# Substitutions in a nanobody designed against 5-formyltetrahydrofolate cyclo-ligase

The target is a bacterial 5-formyltetrahydrofolate cyclo-ligase.

Target sequence: MPASQKKLMRIVMKEKRRILFQDRPDAGEKIVTHFFNFFDLPPDAIVGGYWPMKSELDIKPLLNKLLDKGFRCALPSITSEGLIYRAWTSSTHLEKGTFHALEPPSTAPATIPNVLLVPLLAFDKEGHRLGYGQGHFDRLLHQHKVLTIGVGFRGQEVEQIPRQDHDFALNYILTEKGVMTPMSPL

Starting nanobody, numbered sequentially along its chain: EVQLVESGGGLVQPGGSLRLSCAASGSTSDPDRQAWYRQAPGKGRELVAGIVPYVRKIYADSVKGRFTISRDNAKNTLYLQMNSLRPEDTAVYYCAFSDNFFSSRGEYDYWGQGTLVTVSS

Backbone model:
């Protein structure tokens, strides 16, 4: 069953990511160079990131560089009605949310990103991902055209992510080794 | 519907230059993805250059530094400036447009008829 395979894979890949995190302490700096070498975002882009937890690849250097270049950034906040994104800058004081994740304060304006940086437990060559909270992204991706960039360590690639139905593939995968194009971008 | 018409092909000596144009007519005025492909005799169609949303312009390794893709939105025309041409650039060149903002498969909705480029002494 795909759900049972995903549960087992999460256990294995959580430990593998922890090791990669320890072995790749500069990954967060390396993805900055790779991002700007590959992407050319429009000036009005709104980049929705994540605040790194546990062994997630540290995207804080990338978020700060995006701000320095004049891009708008946002971080998720979990509400009773689901996931929303709120504006974030380096001066934003994050608050602990109901699920122990740091979130922007409720006074920060809600916004809709058109670029998402999505954390990974695993991914495959076709751009399918394994992570937590897949349902949180589904509404945003269904309602809006959003560029999806999975962010993780190169070593998180697996042969095949177990799939149940028409799971959406990530458009790109950003790692400390570069940007991967799971399918032809053209 | 939408029609794409390539022009600017011809015979040119090695080291020479050509500029290809792809004029679009019909209902599409702002395609999301645009590309040039080429097909040499006996080979499959290959990407030469592309414009993709939010991504730096894409070039095949064999043409980097020699070819430049560009677009004139007012004329609804895609260009390919080809410099320092080599015999291996000999091919039929096709332009392609798509209204899909992001494509995971690299598919294009509209294709031109092609324009022949021959690089020979």
């Amino acid at each position: 069953m795909p759900a049972s395979q995903k549960k087992l894979m999460r256990i294995v890949m959580k430990e593998k990511r922890r090791i990669l995190f320890q072995d790749r302490p500069d990954a967060g700096e390396k993805i900055v160079t790779h991002f700007f070498n590959f992407f050319d975002l429009p000036p009005d882009a709104i980049v929705g990131g994540y605040w790194p937890m546990k062994s997630e690849l540290d995207i804080k250097p990338l978020l700060n560089k995006l701000l320095d270049k004049g891009f708008r950034c946002a971080l998720p906040s979990i509400t009773s009605e689901g996931l929303i994104y709120r504006a974030w800058t380096s001066s934003t004081h994050l608050e602990k949310g109901t699920f122990h994740a740091l979130e922007p304060p409720s006074t920060a304006p809600a916004t809709i990103p058109n670029v998402l940086l999505v954390p990974l437990l695993a991914f495959d060559k076709e751009g399918h991902r394994l992570g937590y909270g897949q349902g949180h992204f589904d509404r945003l991706l269904h309602q809006h055209k959003v560029l999806t960039i999975g962010v993780g360590f190169r070593g998180q690639e697996v042969e095949q992510i177990p799939r149940q139905d028409h799971d959406f593939a990530l458009n790109y995968i950003l790692t400390e080794k570069g940007v991967m194009t799971p399918m032809s971008p053209l | 519907e939408v029609q794409l018409v390539e022009s600017g092909g011809g015979l040119v000596q090695p080291g020479g230059s050509l500029r290809l144009s792809c004029a679009a007519s019909g209902s599409t005025s702002d395609p999301d993805r645009q590309a040039w492909y080429r097909q040499a005799p006996g080979k499959g169609r290959e990407l030469v250059a592309g414009i993709v949303p939010y991504v730096r312009k894409i070039y095949a390794d064999s043409v980097k530094g020699r070819f430049t893709i560009s677009r004139d939105n007012a004329k609804n025309t895609l260009y390919l400036q080809m410099n320092s041409l080599r015999p291996e650039d000999t091919a039929v060149y096709y332009c392609a447009f798509s209204d899909n903002f992001f494509s995971s498969r690299g598919e294009y909705d509209y294709w031109g008829q092609g324009t022949l480029v021959t690089v020979s002494s």

All structures here are predictions, and the binding outcomes are computed from their interfaces rather than measured.

(1) The first design combines Y54P and F101V. Binder Tyr54, in CDR2, shares a backbone hydrogen bond with target Asp40, hydrogen-bonds to Asn114 and lies against Leu41, Pro42, Val115 and Leu147. Phe101, in CDR3, rests on target Lys145. Predicted affinity is far lower, and the starting nanobody remains the running best. No reliable binding arrangement emerges. Proline lacks both an aromatic ring and a backbone NH, which may matter, although the two substitutions cannot be separated.

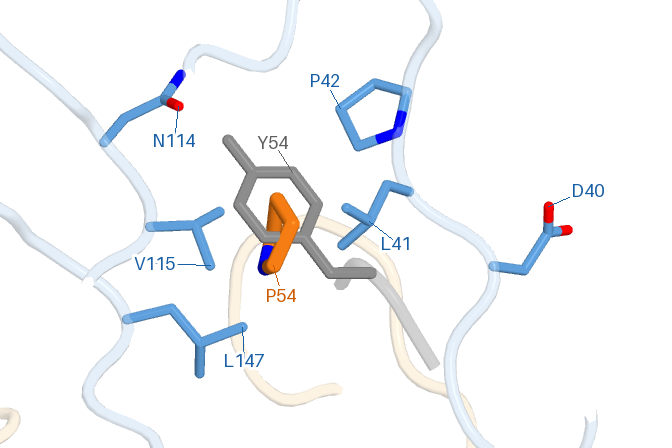
Y54P beside target Asp40, Leu41, Pro42 and Leu147, with the old side chain gray, the new one orange and target residues blue. Here and below, any dashes link polar atoms that lie close in one sampled model; the text counts only contacts that most of the models share.

(2) F102G removes a CDR3 ring that only grazes target Val146 and Asn171. Predicted binding is essentially unchanged, and the substitution is not kept. Gly102 hydrogen-bonds through its backbone to target Asn171, perhaps making up for the little that the ring supplies here.

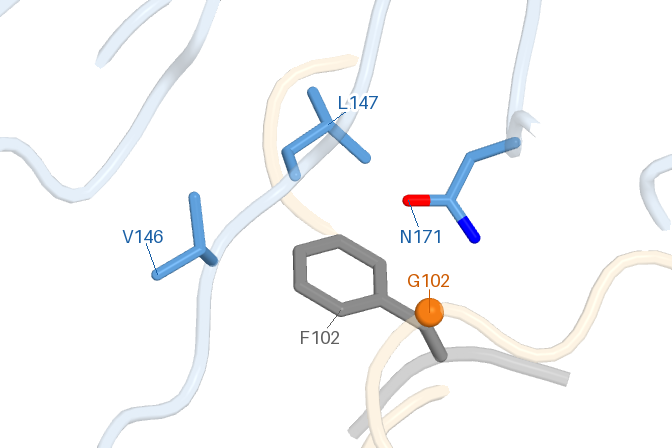
F102G with target Val146, Leu147 and Asn171.

(3) V55K and S104M alter binder Val55, which sits against target Phe38, Phe39 and Tyr172, and binder Ser104, which brushes target Met183. The result is a large predicted loss, so both are dropped. The nanobody cannot be placed with confidence. A charged lysine plausibly suits this aromatic patch poorly, though the methionine may contribute.

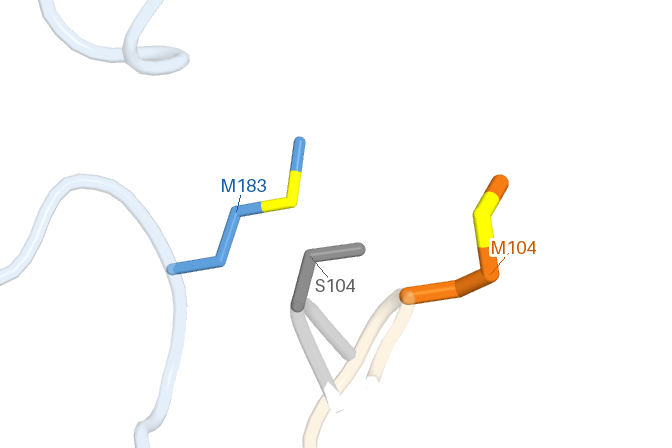
S104M near target Met183, with the variant laid onto the earlier design's pose.

(4) This design carries Y54F, R56K and Y108L. Binder Tyr54 occupies the patch around target Leu41 and Pro42, binder Arg56 hydrogen-bonds to the target backbone at Phe36 and Phe38, and Tyr108 in CDR3 touches the target's terminal Leu186. The combination is predicted to strengthen binding and becomes the running best. Phe54 trades its hydrogen bond to target Asn114 for packing, Lys56 keeps both bonds and adds target Asn37, and Leu108 still meets target Leu186. Binder Arg33 and Val52 now engage target Pro185, and binder Ala35 reaches target Leu186. The smaller leucine may let the target's tail settle closer.

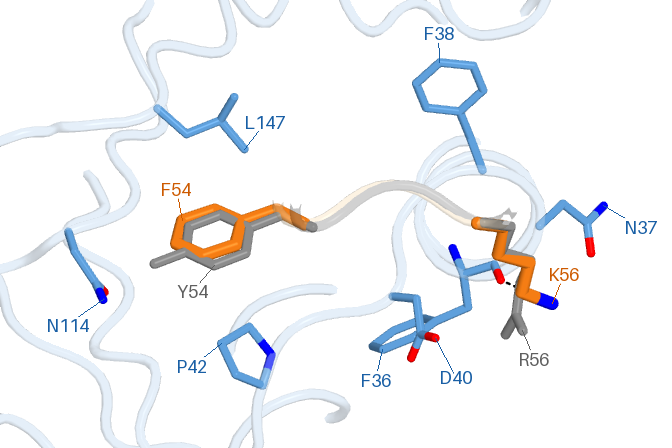
Y54F and R56K among target Phe36, Asn37, Phe38, Asp40, Pro42, Asn114 and Leu147.

(5) T28I replaces a CDR1 threonine that has no persistent contact with the target. Predicted affinity stays about level, and the running best stands. Ile28 also finds no partner, so its added hydrophobic surface probably goes unused. Contact between binder Phe101 and target Lys145 lapses without evident cost.

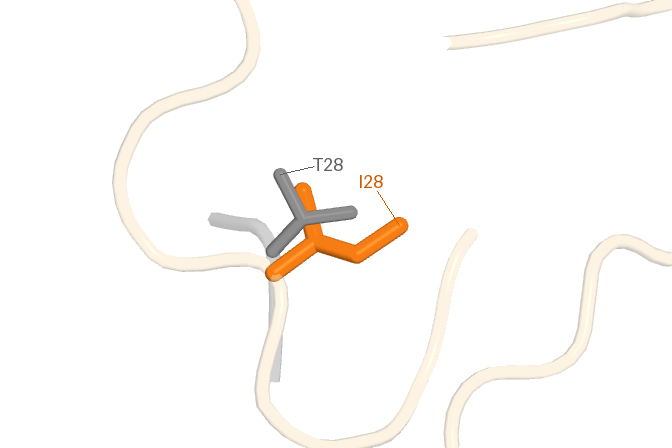
T28I, with no target residue near enough to draw.

(6) A35M, F102H and G106M come together. Binder Ala35 touches target Leu186, binder Phe102 now lies against target Val146, Leu147 and Asn171, and binder Gly106 skims the target's tail. Predicted affinity is lower, and the design is set aside. Met35 has no stable partner, His102 only grazes the region around target Lys145, and Met106 reaches target Thr181. Binder Arg33 and Val52 release the tail, suggesting that added bulk displaces it, although no single substitution can be blamed.

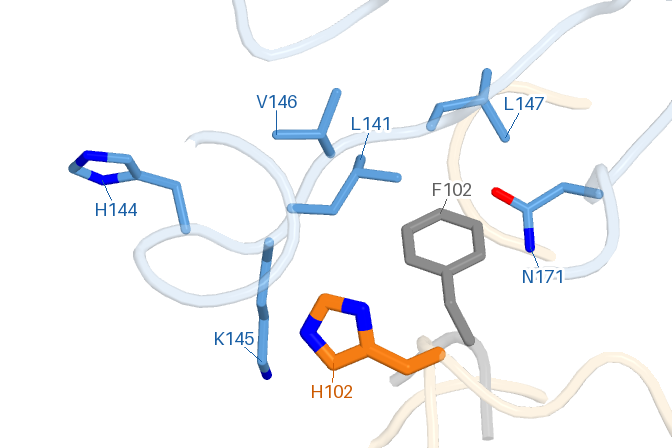
F102H with target Leu141, His144, Lys145, Val146, Leu147 and Asn171.

(7) F102S, S103I and S104G rewrite a stretch of CDR3 in which Phe102 meets target Val146, Leu147 and Asn171, Ser103 has no regular partner and Ser104 touches target Met183. The predicted effect is neutral, and none is retained. Ser102 merely brushes target Leu186, but Ile103 hydrogen-bonds through its backbone to target Asn171 and leans on Tyr172, while Gly104 bonds to the backbone of target Leu186. Other contacts with the tail rearrange, and gains apparently offset losses.

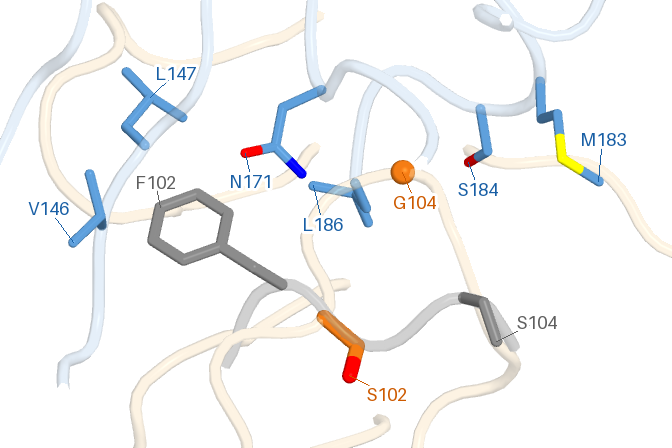
F102S and S104G with target Val146, Leu147, Asn171, Met183, Ser184 and Leu186.

(8) Q34M changes a CDR1 glutamine that makes no lasting target contact. Predicted binding hardly moves, so the glutamine stays. Met34 is equally uninvolved. Binder Ile58 gains contact with target Pro185 as binder Leu108 loses target Leu186, possibly an even exchange.

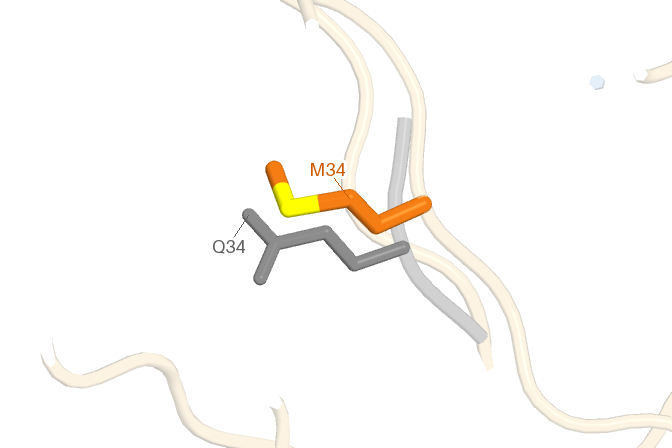
Q34M, with no target residue within drawing range.

(9) N100S and R105Y both fall in CDR3, where Asn100 has no consistent partner and Arg105 lightly touches target Met183. A predicted gain makes this design the running best. Ser100 remains out of contact, whereas Tyr105 lies against target Asn171, Met183, Ser184 and Pro185. A ring offers the tail a broader, more rigid surface than arginine does, making it the likelier contributor, though neither substitution is tested alone.

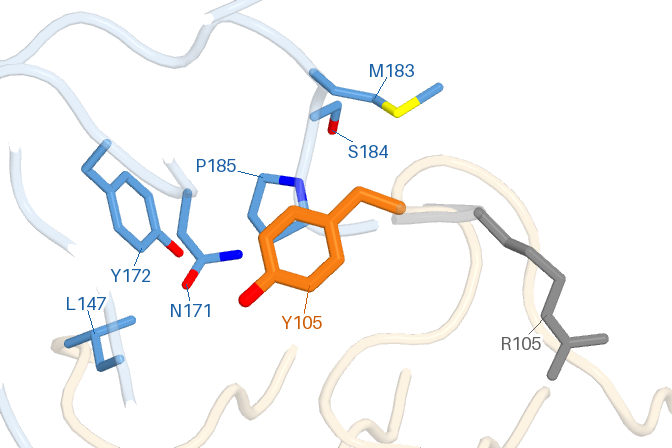
R105Y near target Asn171, Met183, Ser184 and Pro185, with the old binder laid onto the new pose.

(10) F54V, V55N and F102L change three nonpolar binder residues. Phe54 covers target Leu41, Pro42, Asn114, Val115 and Leu147; Val55 meets target Phe38, Phe39 and Tyr172; and Phe102 meets target Val146, Leu147 and Asn171. The design is predicted to weaken binding greatly and is discarded. It yields no dependable complex. Shrinking one CDR2 side chain and making its neighbour polar probably undermines hydrophobic packing, but individual effects are unresolved.

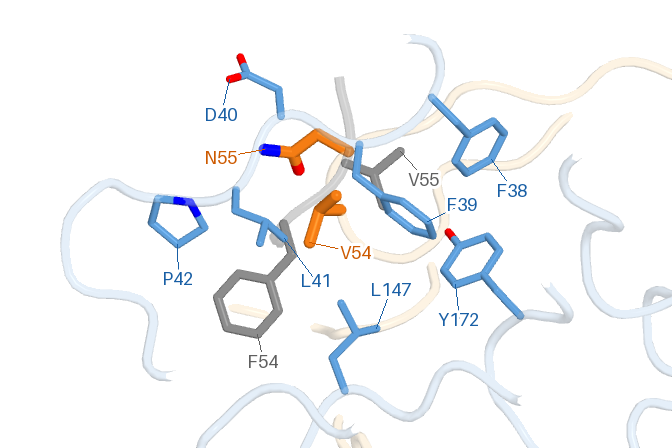
F54V and V55N with target Phe38, Phe39, Asp40, Leu41, Pro42, Leu147 and Tyr172.

(11) A35M is now paired with F54N. Binder Ala35 touches target Leu186, and binder Phe54 fills the patch around target Leu41 and Val115. Predicted affinity falls far below that of the running best, which is retained. The modelled placement is too uncertain to assign contacts. A small, polar asparagine is probably a poor match for this patch, and methionine may again crowd the tail.

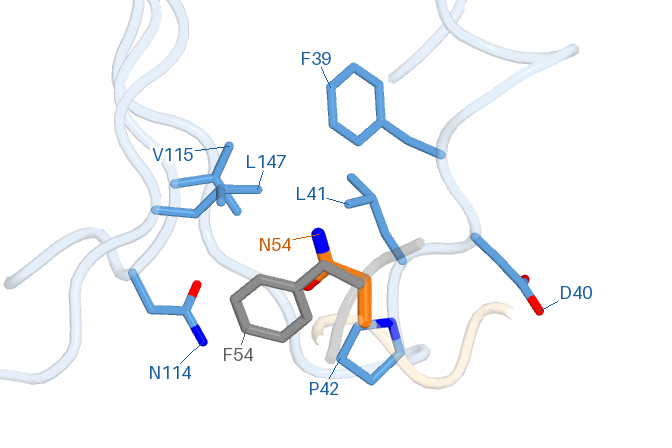
F54N among target Asp40, Leu41, Pro42, Val115 and Leu147, with the variant laid onto the earlier design's pose.

(12) R33T shortens the CDR1 arginine that hydrogen-bonds to the backbone of target Pro185. This brings a predicted loss, and arginine is kept. Thr33 touches target Leu186 and binder Phe102 gains target Tyr172, but the hydrogen bond disappears. So do the salt bridge from binder Asp32 to target Lys145 and the contact of binder Ala35 with the tail. Threonine presumably lacks the reach to replace arginine as a donor.

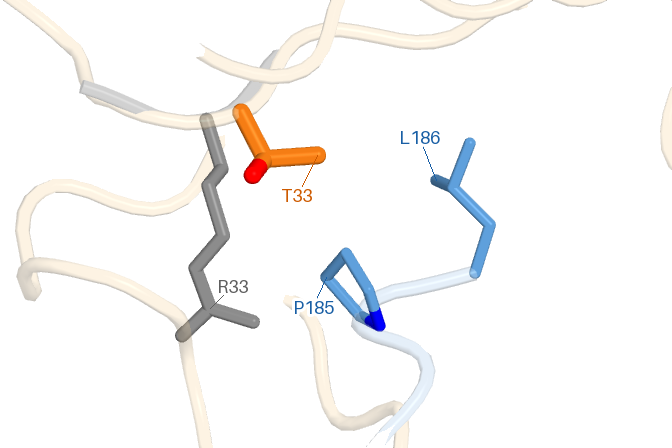
R33T beside target Pro185 and Leu186.

(13) L108Y restores the starting tyrosine where binder Leu108 meets target Leu186. Predicted affinity is lower, so leucine stays. Tyr108 touches the same residue, and binder Ile58 gains target Pro185, so the contacts do not explain the loss. This isolated reversal does suggest that Y108L contributes to the predicted gain in design 4.

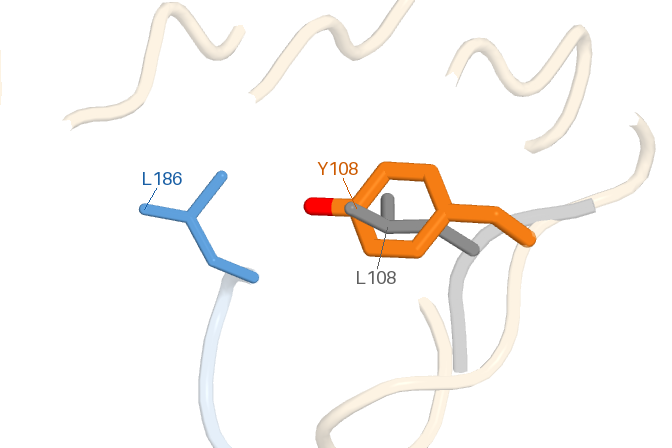
L108Y beside target Leu186.

(14) F54Y, I58M and F101W modify binder Phe54 on the target's Leu41 patch, binder Ile58 against target Leu186, and binder Phe101 against target Lys145, Val146 and Leu147. Predicted binding is comparable, and the running best is unchanged. Tyr54 preserves the backbone bond and most of the packing, Met58 shifts to target Pro185, and Trp101 keeps the same partners. Positions 54 and 101 thus appear to accept another aromatic side chain.

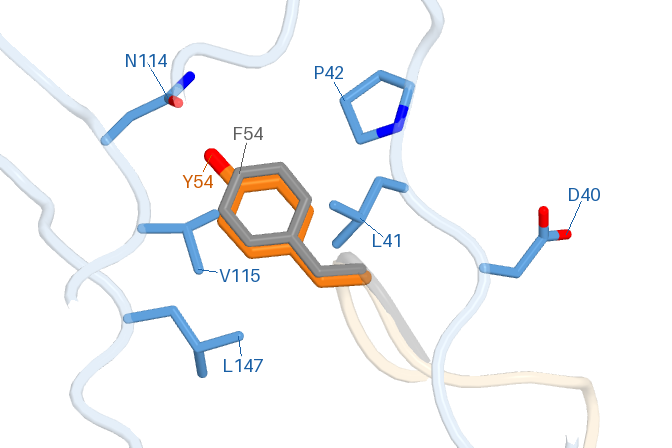
F54Y with target Asp40, Leu41, Pro42, Asn114, Val115 and Leu147.

(15) F54L alone replaces the binder ring that contacts target Leu41, Pro42, Asn114, Val115 and Leu147. The predicted loss is large, and phenylalanine remains. Leu54 keeps the backbone bond to target Asp40 but packs only against Pro42 and Leu147. Hydrophobicity alone seems insufficient: spanning this patch probably takes an aromatic ring, consistent with the designs carrying proline, valine or asparagine here.

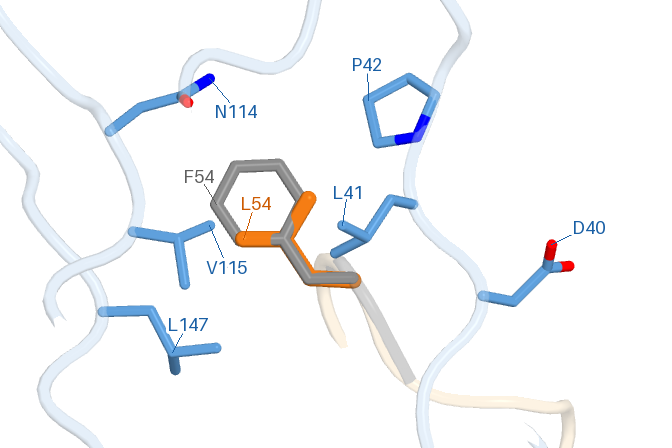
F54L with target Asp40, Leu41, Pro42, Asn114, Val115 and Leu147.

(16) K56S accompanies Y105W. Binder Lys56 bonds to the target backbone at Phe36 and Phe38 and lies along Asn37 and Phe38, while binder Tyr105 covers target Asn171 and Met183 through Pro185. The pair is predicted to weaken binding sharply and is not adopted. Ser56 retains only the backbone bond to target Phe38, whereas Trp105 keeps broad contact, exchanging target Ser184 for Tyr172. Losing the long lysine is the likelier cause, although tryptophan cannot be excluded.

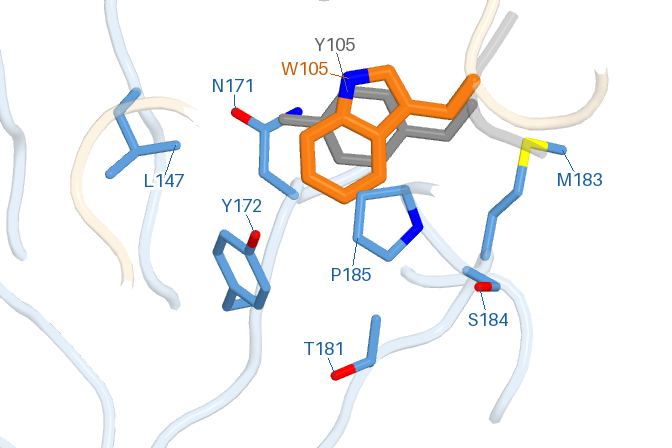
Y105W near target Asn171, Tyr172, Met183, Ser184 and Pro185.

(17) P53R replaces a CDR2 proline with no sustained target contact. Predicted affinity is higher, and this design becomes the running best. Arg53 has no steady partner either, but binder Asp32 now packs against target Lys145, binder Asp99 forms a backbone hydrogen bond to that lysine, and binder Phe102 meets target Met183. The benefit appears indirect, perhaps because removing proline's constraint lets the loops adjust.

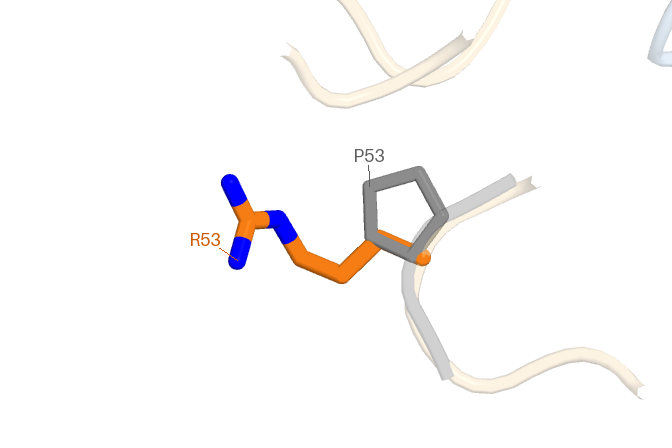
P53R, with no target residue close enough to show.

(18) G50A adds a methyl group in CDR2, where Gly50 makes glancing contact with target Leu186. It is predicted to weaken binding and is not carried forward. Ala50 makes no lasting contact, binder Arg33 and Val52 lose their respective hydrogen bond and packing with target Pro185, and binder Ala35 loses target Leu186. Even a methyl group may intrude on space that the tail needs.

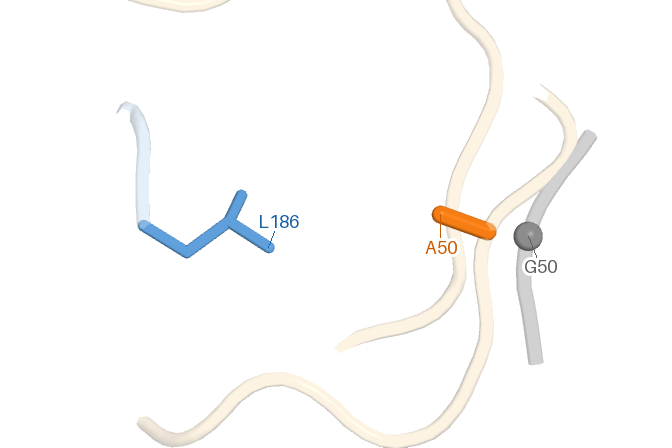
G50A beside target Leu186.

The best design overall is design 17, which carries P53R, Y54F, R56K, N100S, R105Y and Y108L and has far higher predicted affinity than the starting nanobody.

Its sequence is: EVQLVESGGGLVQPGGSLRLSCAASGSTSDPDRQAWYRQAPGKGRELVAGIVRFVKKIYADSVKGRFTISRDNAKNTLYLQMNSLRPEDTAVYYCAFSDSFFSSYGELDYWGQGTLVTVSS

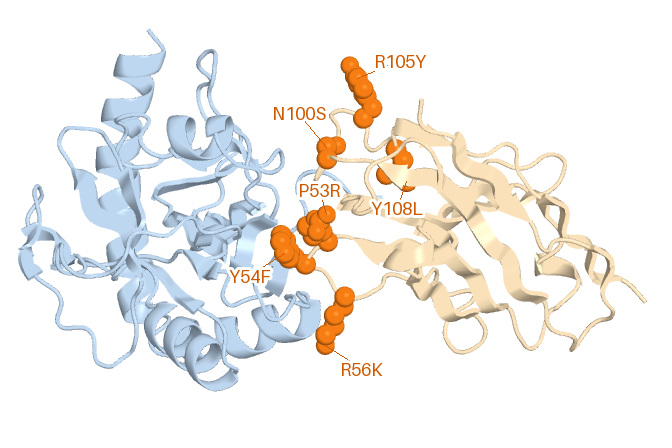
The final complex, with the target pale blue, the binder pale orange and side chains that differ from the start as orange spheres.

The predictions favor a binder anchored by CDR2, with backbone hydrogen bonds to target Phe38 and Asp40. Binder position 54 calls for an aromatic ring across target Leu41, Pro42, Val115 and Leu147. Combined substitutions suggest, less firmly, a nonpolar residue such as valine at 55 and a long hydrogen-bond donor at 56. Arginine is preferred to proline at 53, apparently indirectly.

The predictions also favor holding the target's terminal Pro185 and Leu186 while leaving them room, using binder Arg33, Val52 and Leu108 alongside the small Gly50 and Ala35. Binder Asp32 and an aromatic residue at 101 engage target Lys145. Binder Ser100 and Tyr105 are favored as a pair, although the tyrosine is not among the final model's steady contacts, and positions 102 to 104 tolerate some variation. The changes to avoid are a non-aromatic residue at 54, a shortened side chain at 33, tyrosine at 108 and added bulk at 50, and probably also polarity at 55, a short residue at 56 and bulk at 35.